Mutating a nanobody against elongation factor P

The target was elongation factor P from Alphaproteobacteria, possibly a single domain of it: MALLDQGEYICALPGDASGSAWLEQDARDFTIIGGSSYRSGNSAGTYLMEGKQVTFTRGPMRGMKFMRLGSGILQEVGNDGKLGRLRCHRSGPVRN

The starting binder was a nanobody (VHH): EVQLVESGGGLVQAGGSLRLSCVASGIIISKHIMAWYRQPPGNERDWVATIRRERLDYADSVKGRFTVSRDNAKNTLYLQMNSLEPEDTATYYCWDFLKDIWGQGTLVTVSS

Modelled complex:
């Protein structure tokens, strides 16, 4: 059973030609904690990682899917198997 | 076009210090979320430190030894590394969160 690296993850949309700043992605921040658990805002949930595929199974991110590209690096995958727009990176410690 | 260029890596003895630089072009680094990552030989990249607005965060393994700073006039991000240990040996990358752009990396080798 594989686990994500613990810590705070922040997410952004990929850069585009408009040069838009990252704004609303703050609401997508989450923290990976032990036991296949995560927090997002004041809520908690669980995830499952099978190989490189990560599925959030309970909580505010339930149903979101990611591909693990590296230590602390996740790329959203849409429900149709195509790449989603979010990319998330570990960028902080587990916060209390 | 956004580019990030790291420099300042090299060979250093354990207990020593190095300062890494990341010179940015095509962005204003004070308006971006910037981070340092490192990739030890044979391993994946791993998070080191982040500067987000005025908040600084460090991985537990480097806290108290490494310091991130910026020089806005030079559009340059720094990583001051003190009390280096052999486990700090890695290629160090700077990263622009908003553009999802990495530099080419600079190698730091810490010998015992």
């Amino acid at each position: 059973m594989a686990l994500l690296d613990q810590g705070e993850y922040i997410c952004a949309l990929p850069g585009d030609a408009s040069g838009s700043a990252w704004l609303e992605q703050d609401a997508r921040d989450f923290t990976i904690i032990g036991g296949s658990s995560y927090r997002s805002g004041n809520s908690a949930g669980t995830y499952l990682m099978e190989g490189k595929q990560v599925t959030f199974t309970r909580g505010p991110m339930r149903g979101m899917k990611f591909m693990r590209l590296g230590s602390g690096i996740l790329q959203e995958v849409g429900n149709d198997g195509k790449l989603g727009r979010l990319r998330c990176h570990r960028s902080g410690p587990v916060r209390n | 076009e956004v580019q990030l260029v790291e420099s300042g890596g090299g060979l250093v003895q354990a207990g020593g210090s190095l300062r890494l630089s990341c010179v940015a072009s095509g962005i204003i680094i004070s308006k971006h979320i910037m981070a340092w990552y490192r990739q030890p030989p044979g391993n994946e990249r791993d998070w080191v430190a982040t500067i987000r607005r005025e908040r600084l965060d460090y991985a537990d393994s480097v806290k108290g030894r490494f310091t991130v700073s910026r020089d806005n006039a030079k559009n340059t991000l720094y990583l001051q590394m003190n009390s280096l240990e052999p486990e700090d040996t890695a290629t160090y990358y700077c990263w622009d969160f908003l553009k999802d752009i990495w530099g080419q990396g600079t190698l730091v080798t810490v010998s015992s």

The site lay mostly on the target's strands, with neighboring loops contributing. In the starting model, all three CDRs reached target W22, with further packing on target I10 and A12. The binder's framework lay against target G70, S71, I73 and R90 to G92, and its acidic residues, along with others in the CDRs, paired with target arginines. Positions are numbered sequentially along each chain, not by an antibody scheme. All structures and outcomes were computed rather than measured, so every effect on binding is a prediction.

Step 1. T50K in CDR2 was paired with F97N in CDR3. T50 had hydrogen-bonded to the backbone of target S91, and F97 had rested on target I10, C11, A12 and W22. The variant came out behind the starting design in the prediction and could not be placed reliably. Removing an aromatic ring from a nonpolar patch may have hurt, as may fitting a long lysine into a threonine's space.

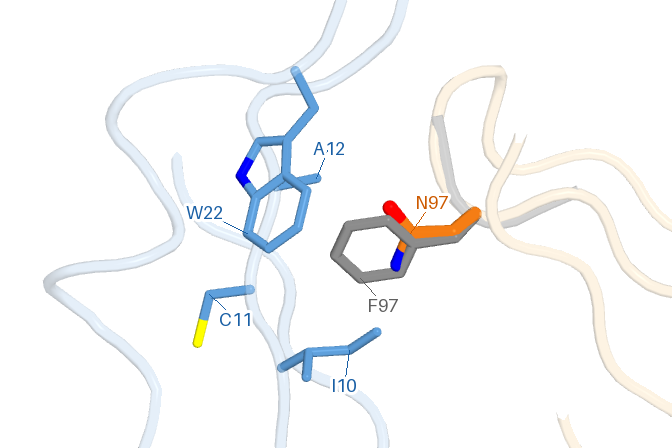
F97N laid onto the earlier pose, with the old side chain gray, the new one orange and target I10, C11, A12 and W22 blue. Dashes in these pictures mark polar contacts in a single prediction; only those that persist from model to model count as bonds in the text.

Step 2. T50I removed the hydroxyl beside target S91, and L98N replaced a CDR3 leucine that had leaned on target W22. Computed binding went down, and the pose was uncertain. Isoleucine cannot make a side-chain hydrogen bond and asparagine offers less nonpolar surface than leucine, so either mutation could have contributed.

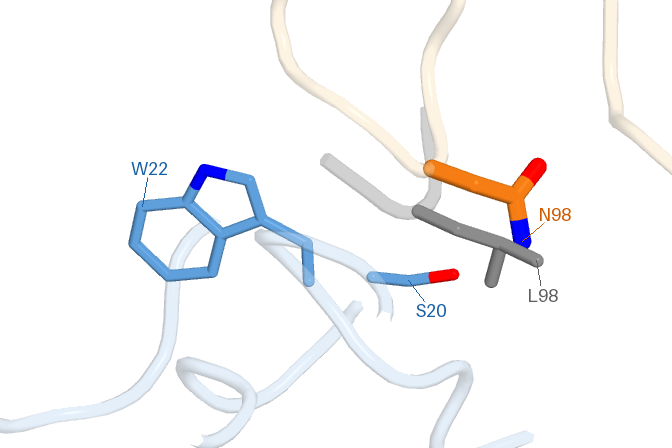
L98N beside target S20 and W22.

Step 3. R52P and R55D both altered CDR2. R52 had lain against target W22 and formed a salt bridge with target D29, while R55 had paired with target E8 near the like-charged target R95. The combination was expected to reduce affinity greatly. No dependable pose emerged. Lost charge pairing was a plausible cause, and proline might also have distorted the loop.

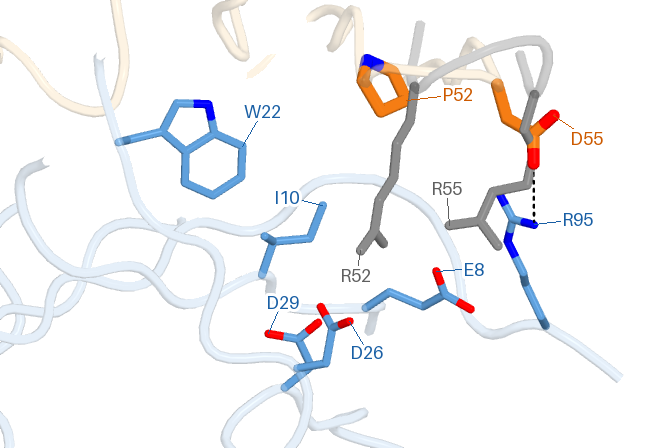
R55D and R52P with target E8, I10, W22, D26, D29 and R95.

Step 4. D57E lengthened a CDR2 aspartate that had touched target G92 and P93 and paired with target R95, close to the acidic target E8. D100G removed a CDR3 side chain salt-bridged to target R87. This design came out behind in the prediction, with its placement unresolved. Glycine may have loosened CDR3, or the longer acid may have fitted poorly.

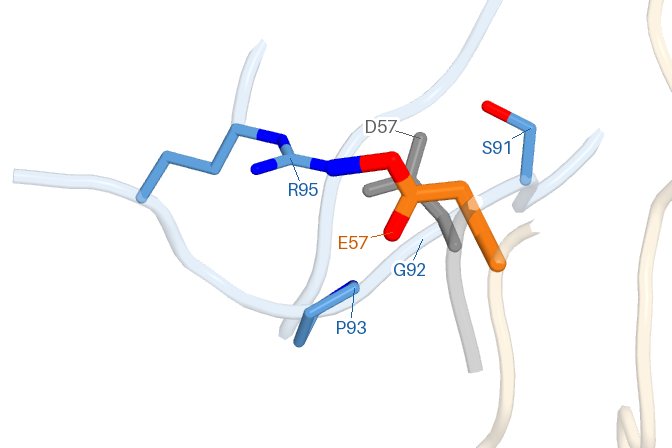
D57E near target S91, G92, P93 and R95.

Step 5. D100H alone replaced the aspartate paired with target R87. Computed binding stayed about level, and the starting design remained the running best. H100 packed against target L69, I73 and R87. The backbones of binder F97 and L98 gained hydrogen bonds to target R87, and binder R52 gained a salt bridge to target E24. These contacts apparently offset the lost charge pair.

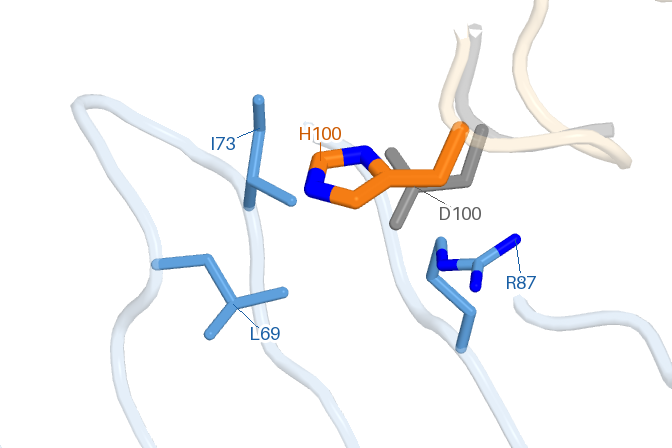
D100H with target L69, I73 and R87, the old binder laid onto the new pose.

Step 6. R53Y changed a CDR2 arginine with no stable target contact, and D57E again extended the acid facing target G92, P93 and R95. Together they were expected to reduce affinity. The model did not settle on a pose. D57E had now appeared in two weaker predictions, but never alone, so its share remained unclear.

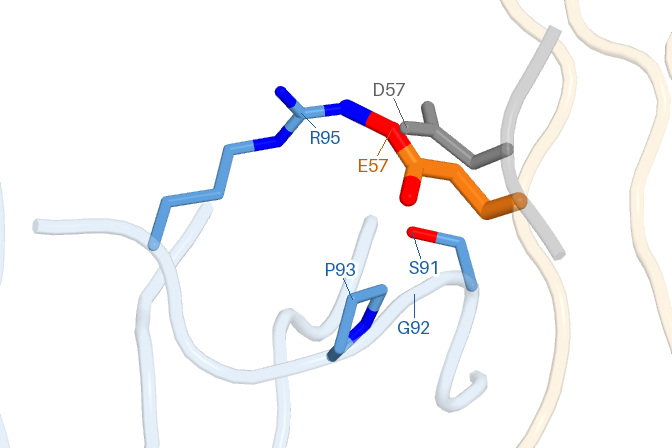
D57E alongside target S91, G92, P93 and R95.

Step 7. D57V removed the charge paired with target R95, while L98M put a more flexible side chain where leucine had met target W22. Computed binding went down. Without a trustworthy pose, the cause could only be guessed: valine cannot form a salt bridge, and methionine generally costs more to hold still than leucine.

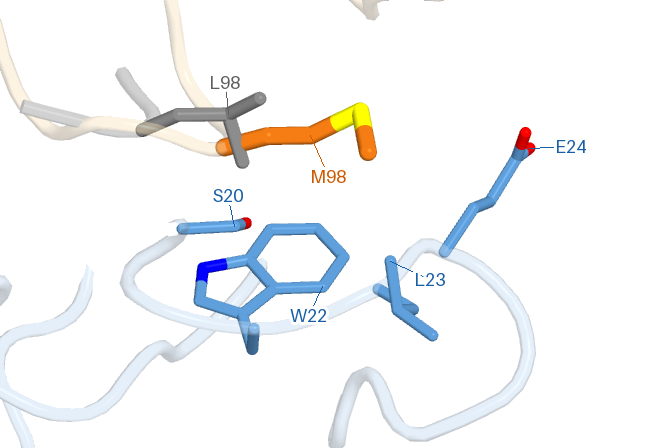
L98M near target S20, W22, L23 and E24.

Step 8. T50Y placed a large ring where threonine had bonded to the backbone of target S91, and R53S shortened an arginine that had no steady partner. In the prediction, the pair came out behind. Its contacts could not be assigned, though tyrosine may have been too bulky so close to the target strand.

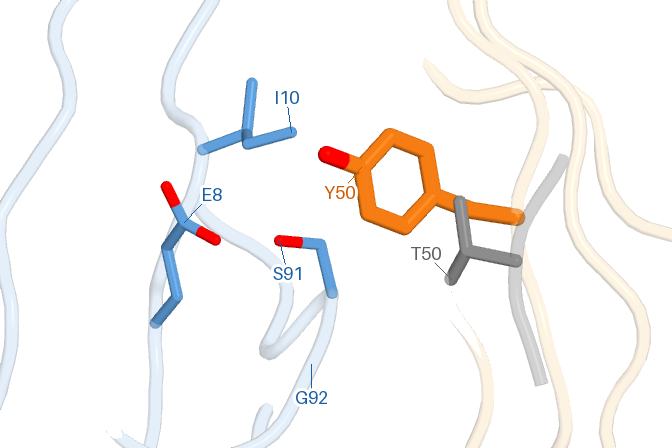
T50Y with target E8, I10, S91 and G92.

Step 9. R52F exchanged the arginine contacting target W22 and D29 for an aromatic residue, and D100E lengthened the acid paired with target R87. Computed binding went down sharply, and no reliable arrangement was found. Phenylalanine could in principle still pack on tryptophan, so the missing charge was one candidate explanation. Altered reach at binder position 100 was another.

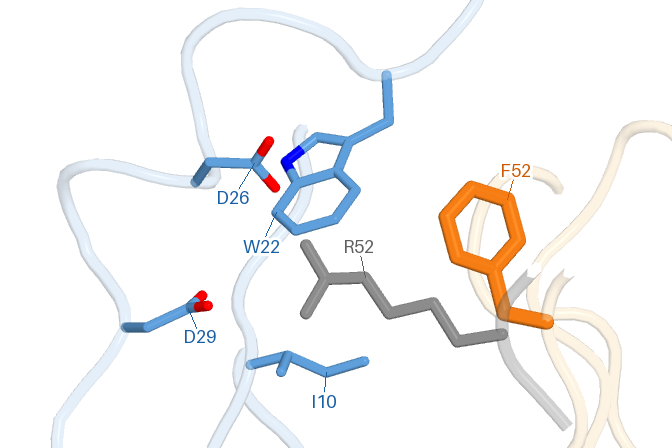
R52F laid onto the earlier pose, with target I10, W22, D26 and D29.

Step 10. R52H shortened the residue spanning target W22 and D29, and F97T removed the ring lying on target I10, C11, A12 and W22. The variant came out far behind in the prediction and lacked a convincing pose. Every replacement of binder R52 had accompanied a large loss. That suggested a need for its long, positive side chain, although each had come with a second mutation.

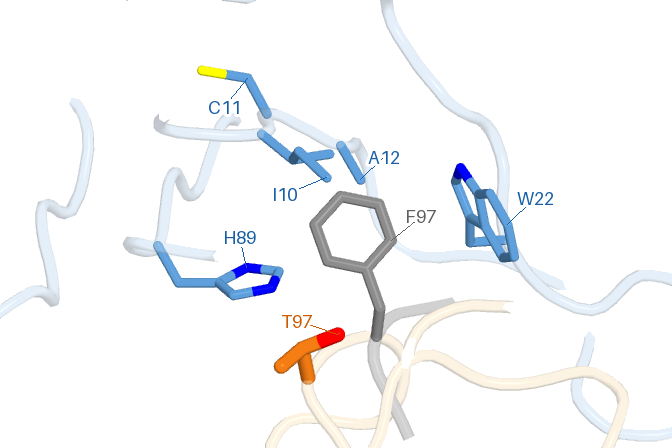
F97T among target I10, C11, A12, W22 and H89.

Step 11. I33F enlarged a CDR1 residue that had sat against target I10 and W22, while D57T removed the acid paired with target R95. The expected effect was reduced affinity. The binding geometry was uncertain, leaving both crowding by the ring and loss of the salt bridge as possible causes.

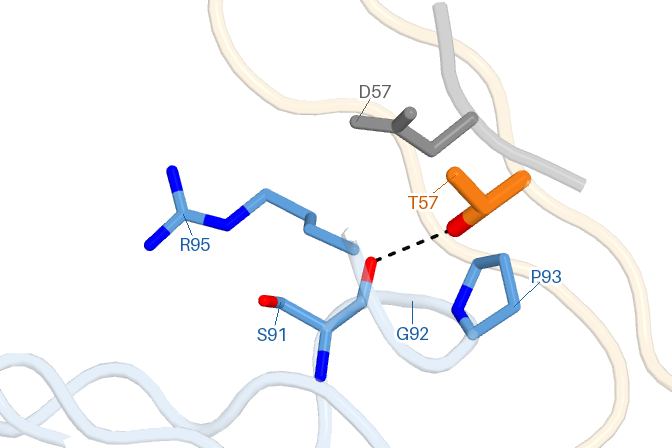
D57T beside target S91, G92, P93 and R95.

Step 12. H32S shrank a CDR1 histidine that had no steady target contact, and D100H again replaced the partner of target R87. Computed binding went up greatly, and this became the running best, with both mutations carried forward. The pose shifted: S32 only grazed target W22, while H100 lay on target L69 and I73. Binder I33 reached target H89, and the backbone of binder R45 bonded to target S71. Binder D46 and D57 lost their salt bridges to target R90 and R95, D46 moved near the like-charged target D5, and binder L98 left target W22. Since D100H alone had been neutral, the gain appeared to require H32S, by itself or in concert with H100. Serine's own contact did not explain it; the smaller residue perhaps let the loops settle differently.

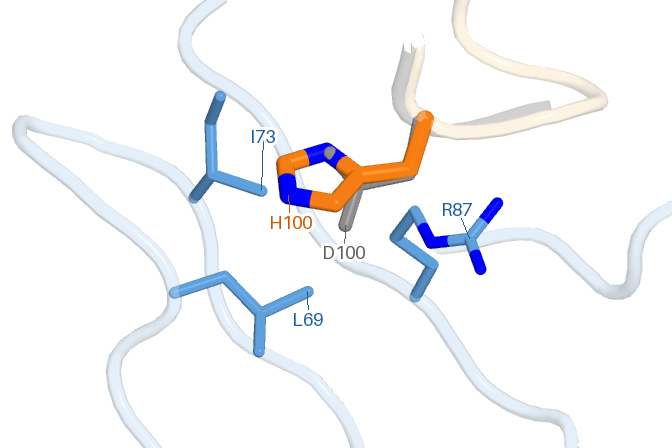
D100H with target L69, I73 and R87, the old binder laid onto the new pose.

Step 13. S32G removed the serine side chain that had brushed target W22, and W95F reduced a CDR3 ring that now spanned target I73 and H89. The result came out far behind the new running best in the prediction. In a shifted pose, G32 had no stable contact and F95 kept only target H89. Binder I33 moved from target H89 to I10, and binder T50 lost its hydrogen bond to the backbone of target R90. The smaller ring probably covered the site less well, though glycine could also have loosened CDR1.

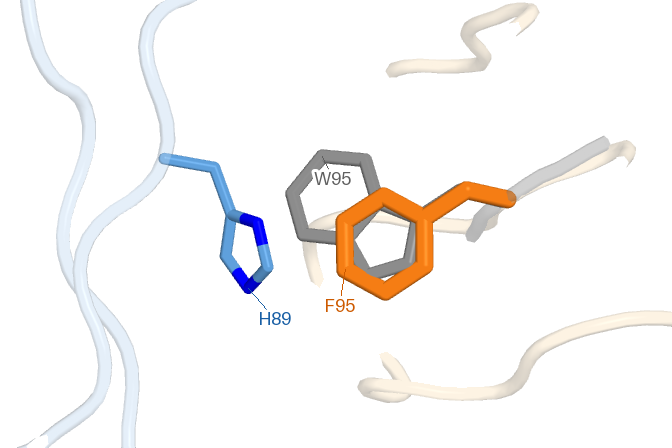
W95F against target H89, the old binder laid onto the new pose.

Step 14. K31L changed a CDR1 lysine lightly touching target A21 and W22. F97M replaced a residue now nestled among target A12, P14, R87 and H89, with its backbone bonded to R87. These mutations were expected to reduce affinity substantially, and the binder could not be positioned with confidence. Methionine may have been a poor substitute for a flat, rigid ring, but the effect of K31L could not be separated.

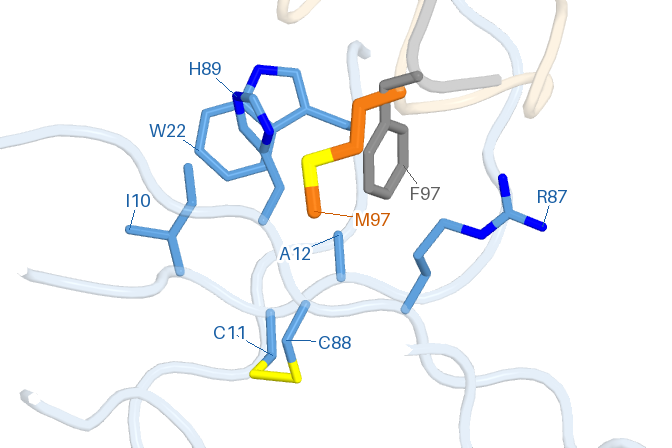
F97M with target I10, C11, A12, W22, R87, C88 and H89.

Step 15. L98N was made alone. In the running best, L98 had contacted target P14 and A21, and its backbone had bonded to target R87. The variant came out ahead in the prediction, and N98 was carried forward. It kept the R87 bond, lay against target G15 and hydrogen-bonded to that residue's backbone. Binder K31 gained a bond to the backbone of target G19, and binder F97 gained packing on target W22. A short amide seemed to suit the exposed backbone of this target loop. The same mutation in step 2 had been coupled to T50I and made before the pose shifted.

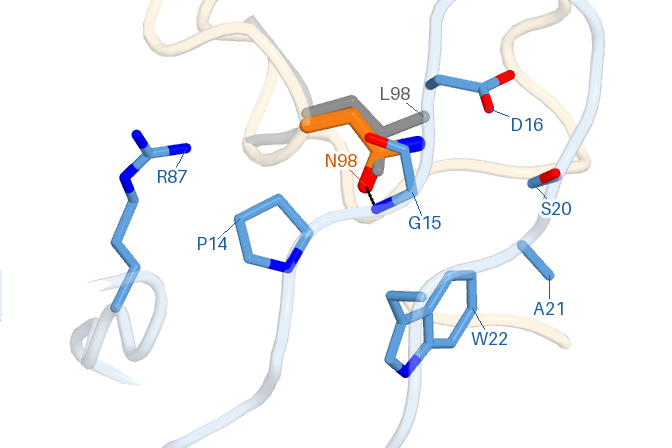
L98N among target P14, G15, D16, S20, A21, W22 and R87.

Step 16. N98K put a long, positive side chain in place of the amide bonded to target G15. Computed binding went down steeply. K98 bonded to the backbone of target D16 instead and kept its own backbone bond to target R87, but no longer packed on G15. The bond from binder K31 to target G19 and the contact of binder F97 with target W22 also disappeared. Lysine was probably too long to preserve the close fit against the loop.

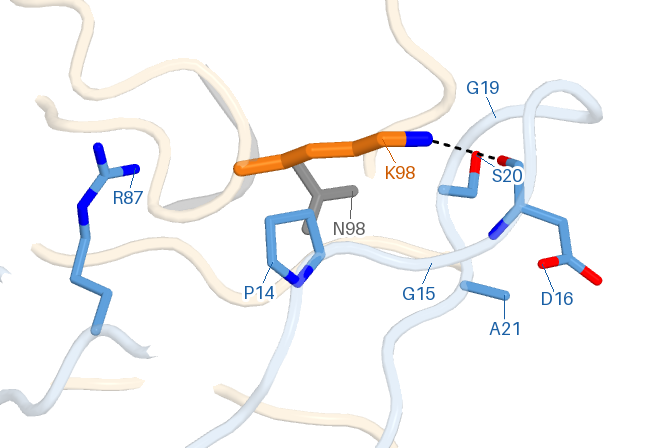
N98K with target P14, G15, D16, G19, S20, A21 and R87.

Step 17. K31L removed the lysine that had touched target G19 and A21 and bonded to the G19 backbone. I33H introduced a polar ring where isoleucine had met target W22 and H89. The prediction put this pair far behind, with no dependable pose. Histidine may have disrupted the nonpolar packing, although K31L had also featured in the large loss at step 14.

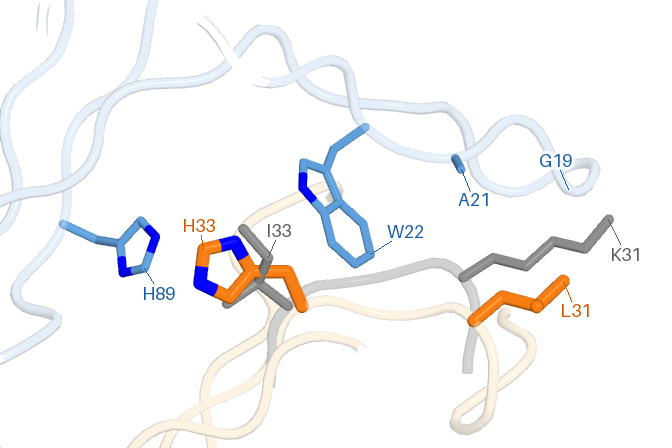
I33H and K31L laid onto the earlier pose, with target G19, A21, W22 and H89.

Step 18. I33L moved the branch point of the side chain resting on target W22 and H89. Expected affinity was essentially unchanged, and the running best kept I33. L33 retained the same partners, while binder K31 lost its bond to target G19 and binder E44 lost contact with target S71. Either aliphatic shape seemed adequate, and the K31 hydrogen bond did not appear essential.

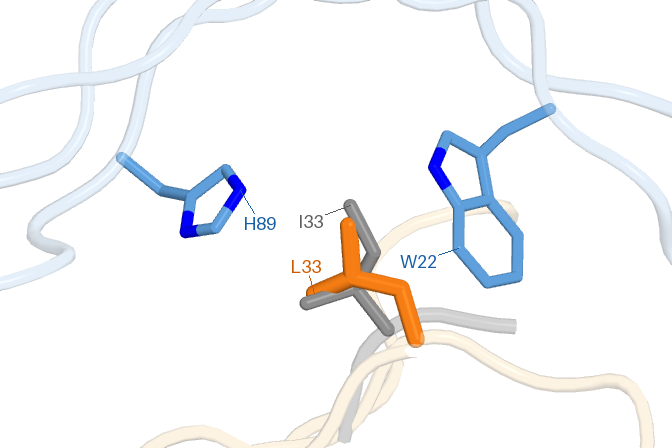
I33L against target W22 and H89.

Step 19. F97N, this time alone, replaced the ring surrounded by target A12, P14, W22, R87 and H89. Computed binding went down. N97 kept the backbone hydrogen bond to target R87 but none of the packing. Binder N98 lost its own bond to R87, while binder W95 gained contact with that arginine. A small polar side chain apparently could not fill the space that the ring had occupied.

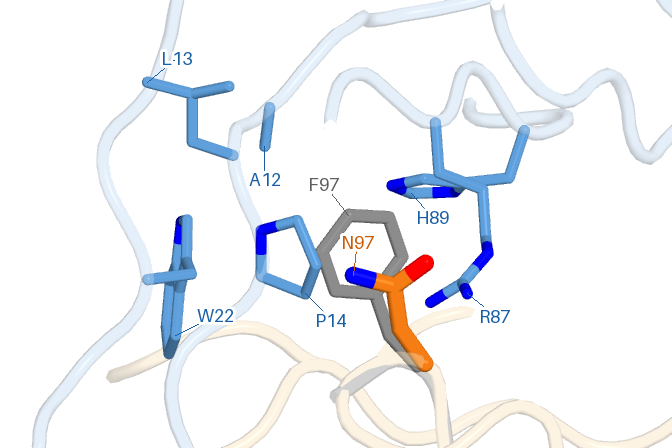
F97N among target A12, L13, P14, W22, R87 and H89.

The overall best design came from step 15 and carried H32S, L98N and D100H. It came out far ahead of the start in the prediction, with a confidently modeled interface.

Its sequence was: EVQLVESGGGLVQAGGSLRLSCVASGIIISKSIMAWYRQPPGNERDWVATIRRERLDYADSVKGRFTVSRDNAKNTLYLQMNSLEPEDTATYYCWDFNKHIWGQGTLVTVSS

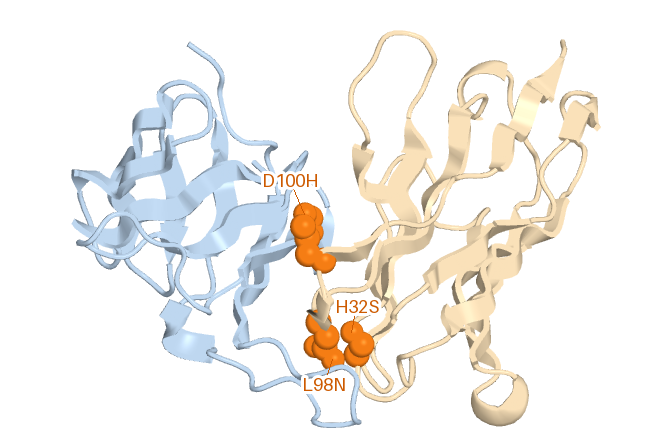
The final complex, with the target pale blue, the binder pale orange and the side chains that differ from the start as orange spheres.

Against this target, the predictions favored a CDR3 that combined ring packing with backbone hydrogen bonds. Binder F97 filled the space among target A12, P14, W22, R87 and H89, and binder W95 spanned target I73 and H89. Binder H100 covered target L69 and I73, with framework Y37 and W102 also meeting I73. An acid at binder position 100 was unnecessary, since target R87 could bond to the CDR3 backbone. In the final pose, binder position 98 did best with a short amide against target G15, ahead of both leucine and lysine.

In CDR1, the predictions favored serine at position 32, in the company of H100, and a medium aliphatic residue at 33, where isoleucine and leucine served about equally. Binder R52 and R53 supplied long, positive side chains that lay on target W22 and paired with target E24. Around them, binder K31 met target G19 and A21, binder E44 paired with target R68, and binder W47 and T50 lay along target R90 to G92.

The clearest things to avoid, from predictions for single mutations, were lysine at binder position 98 and asparagine in place of F97. Paired mutations gave less direct warnings against replacing binder K31, T50, R52 or D57, putting a ring at position 33, or shrinking W95 together with S32.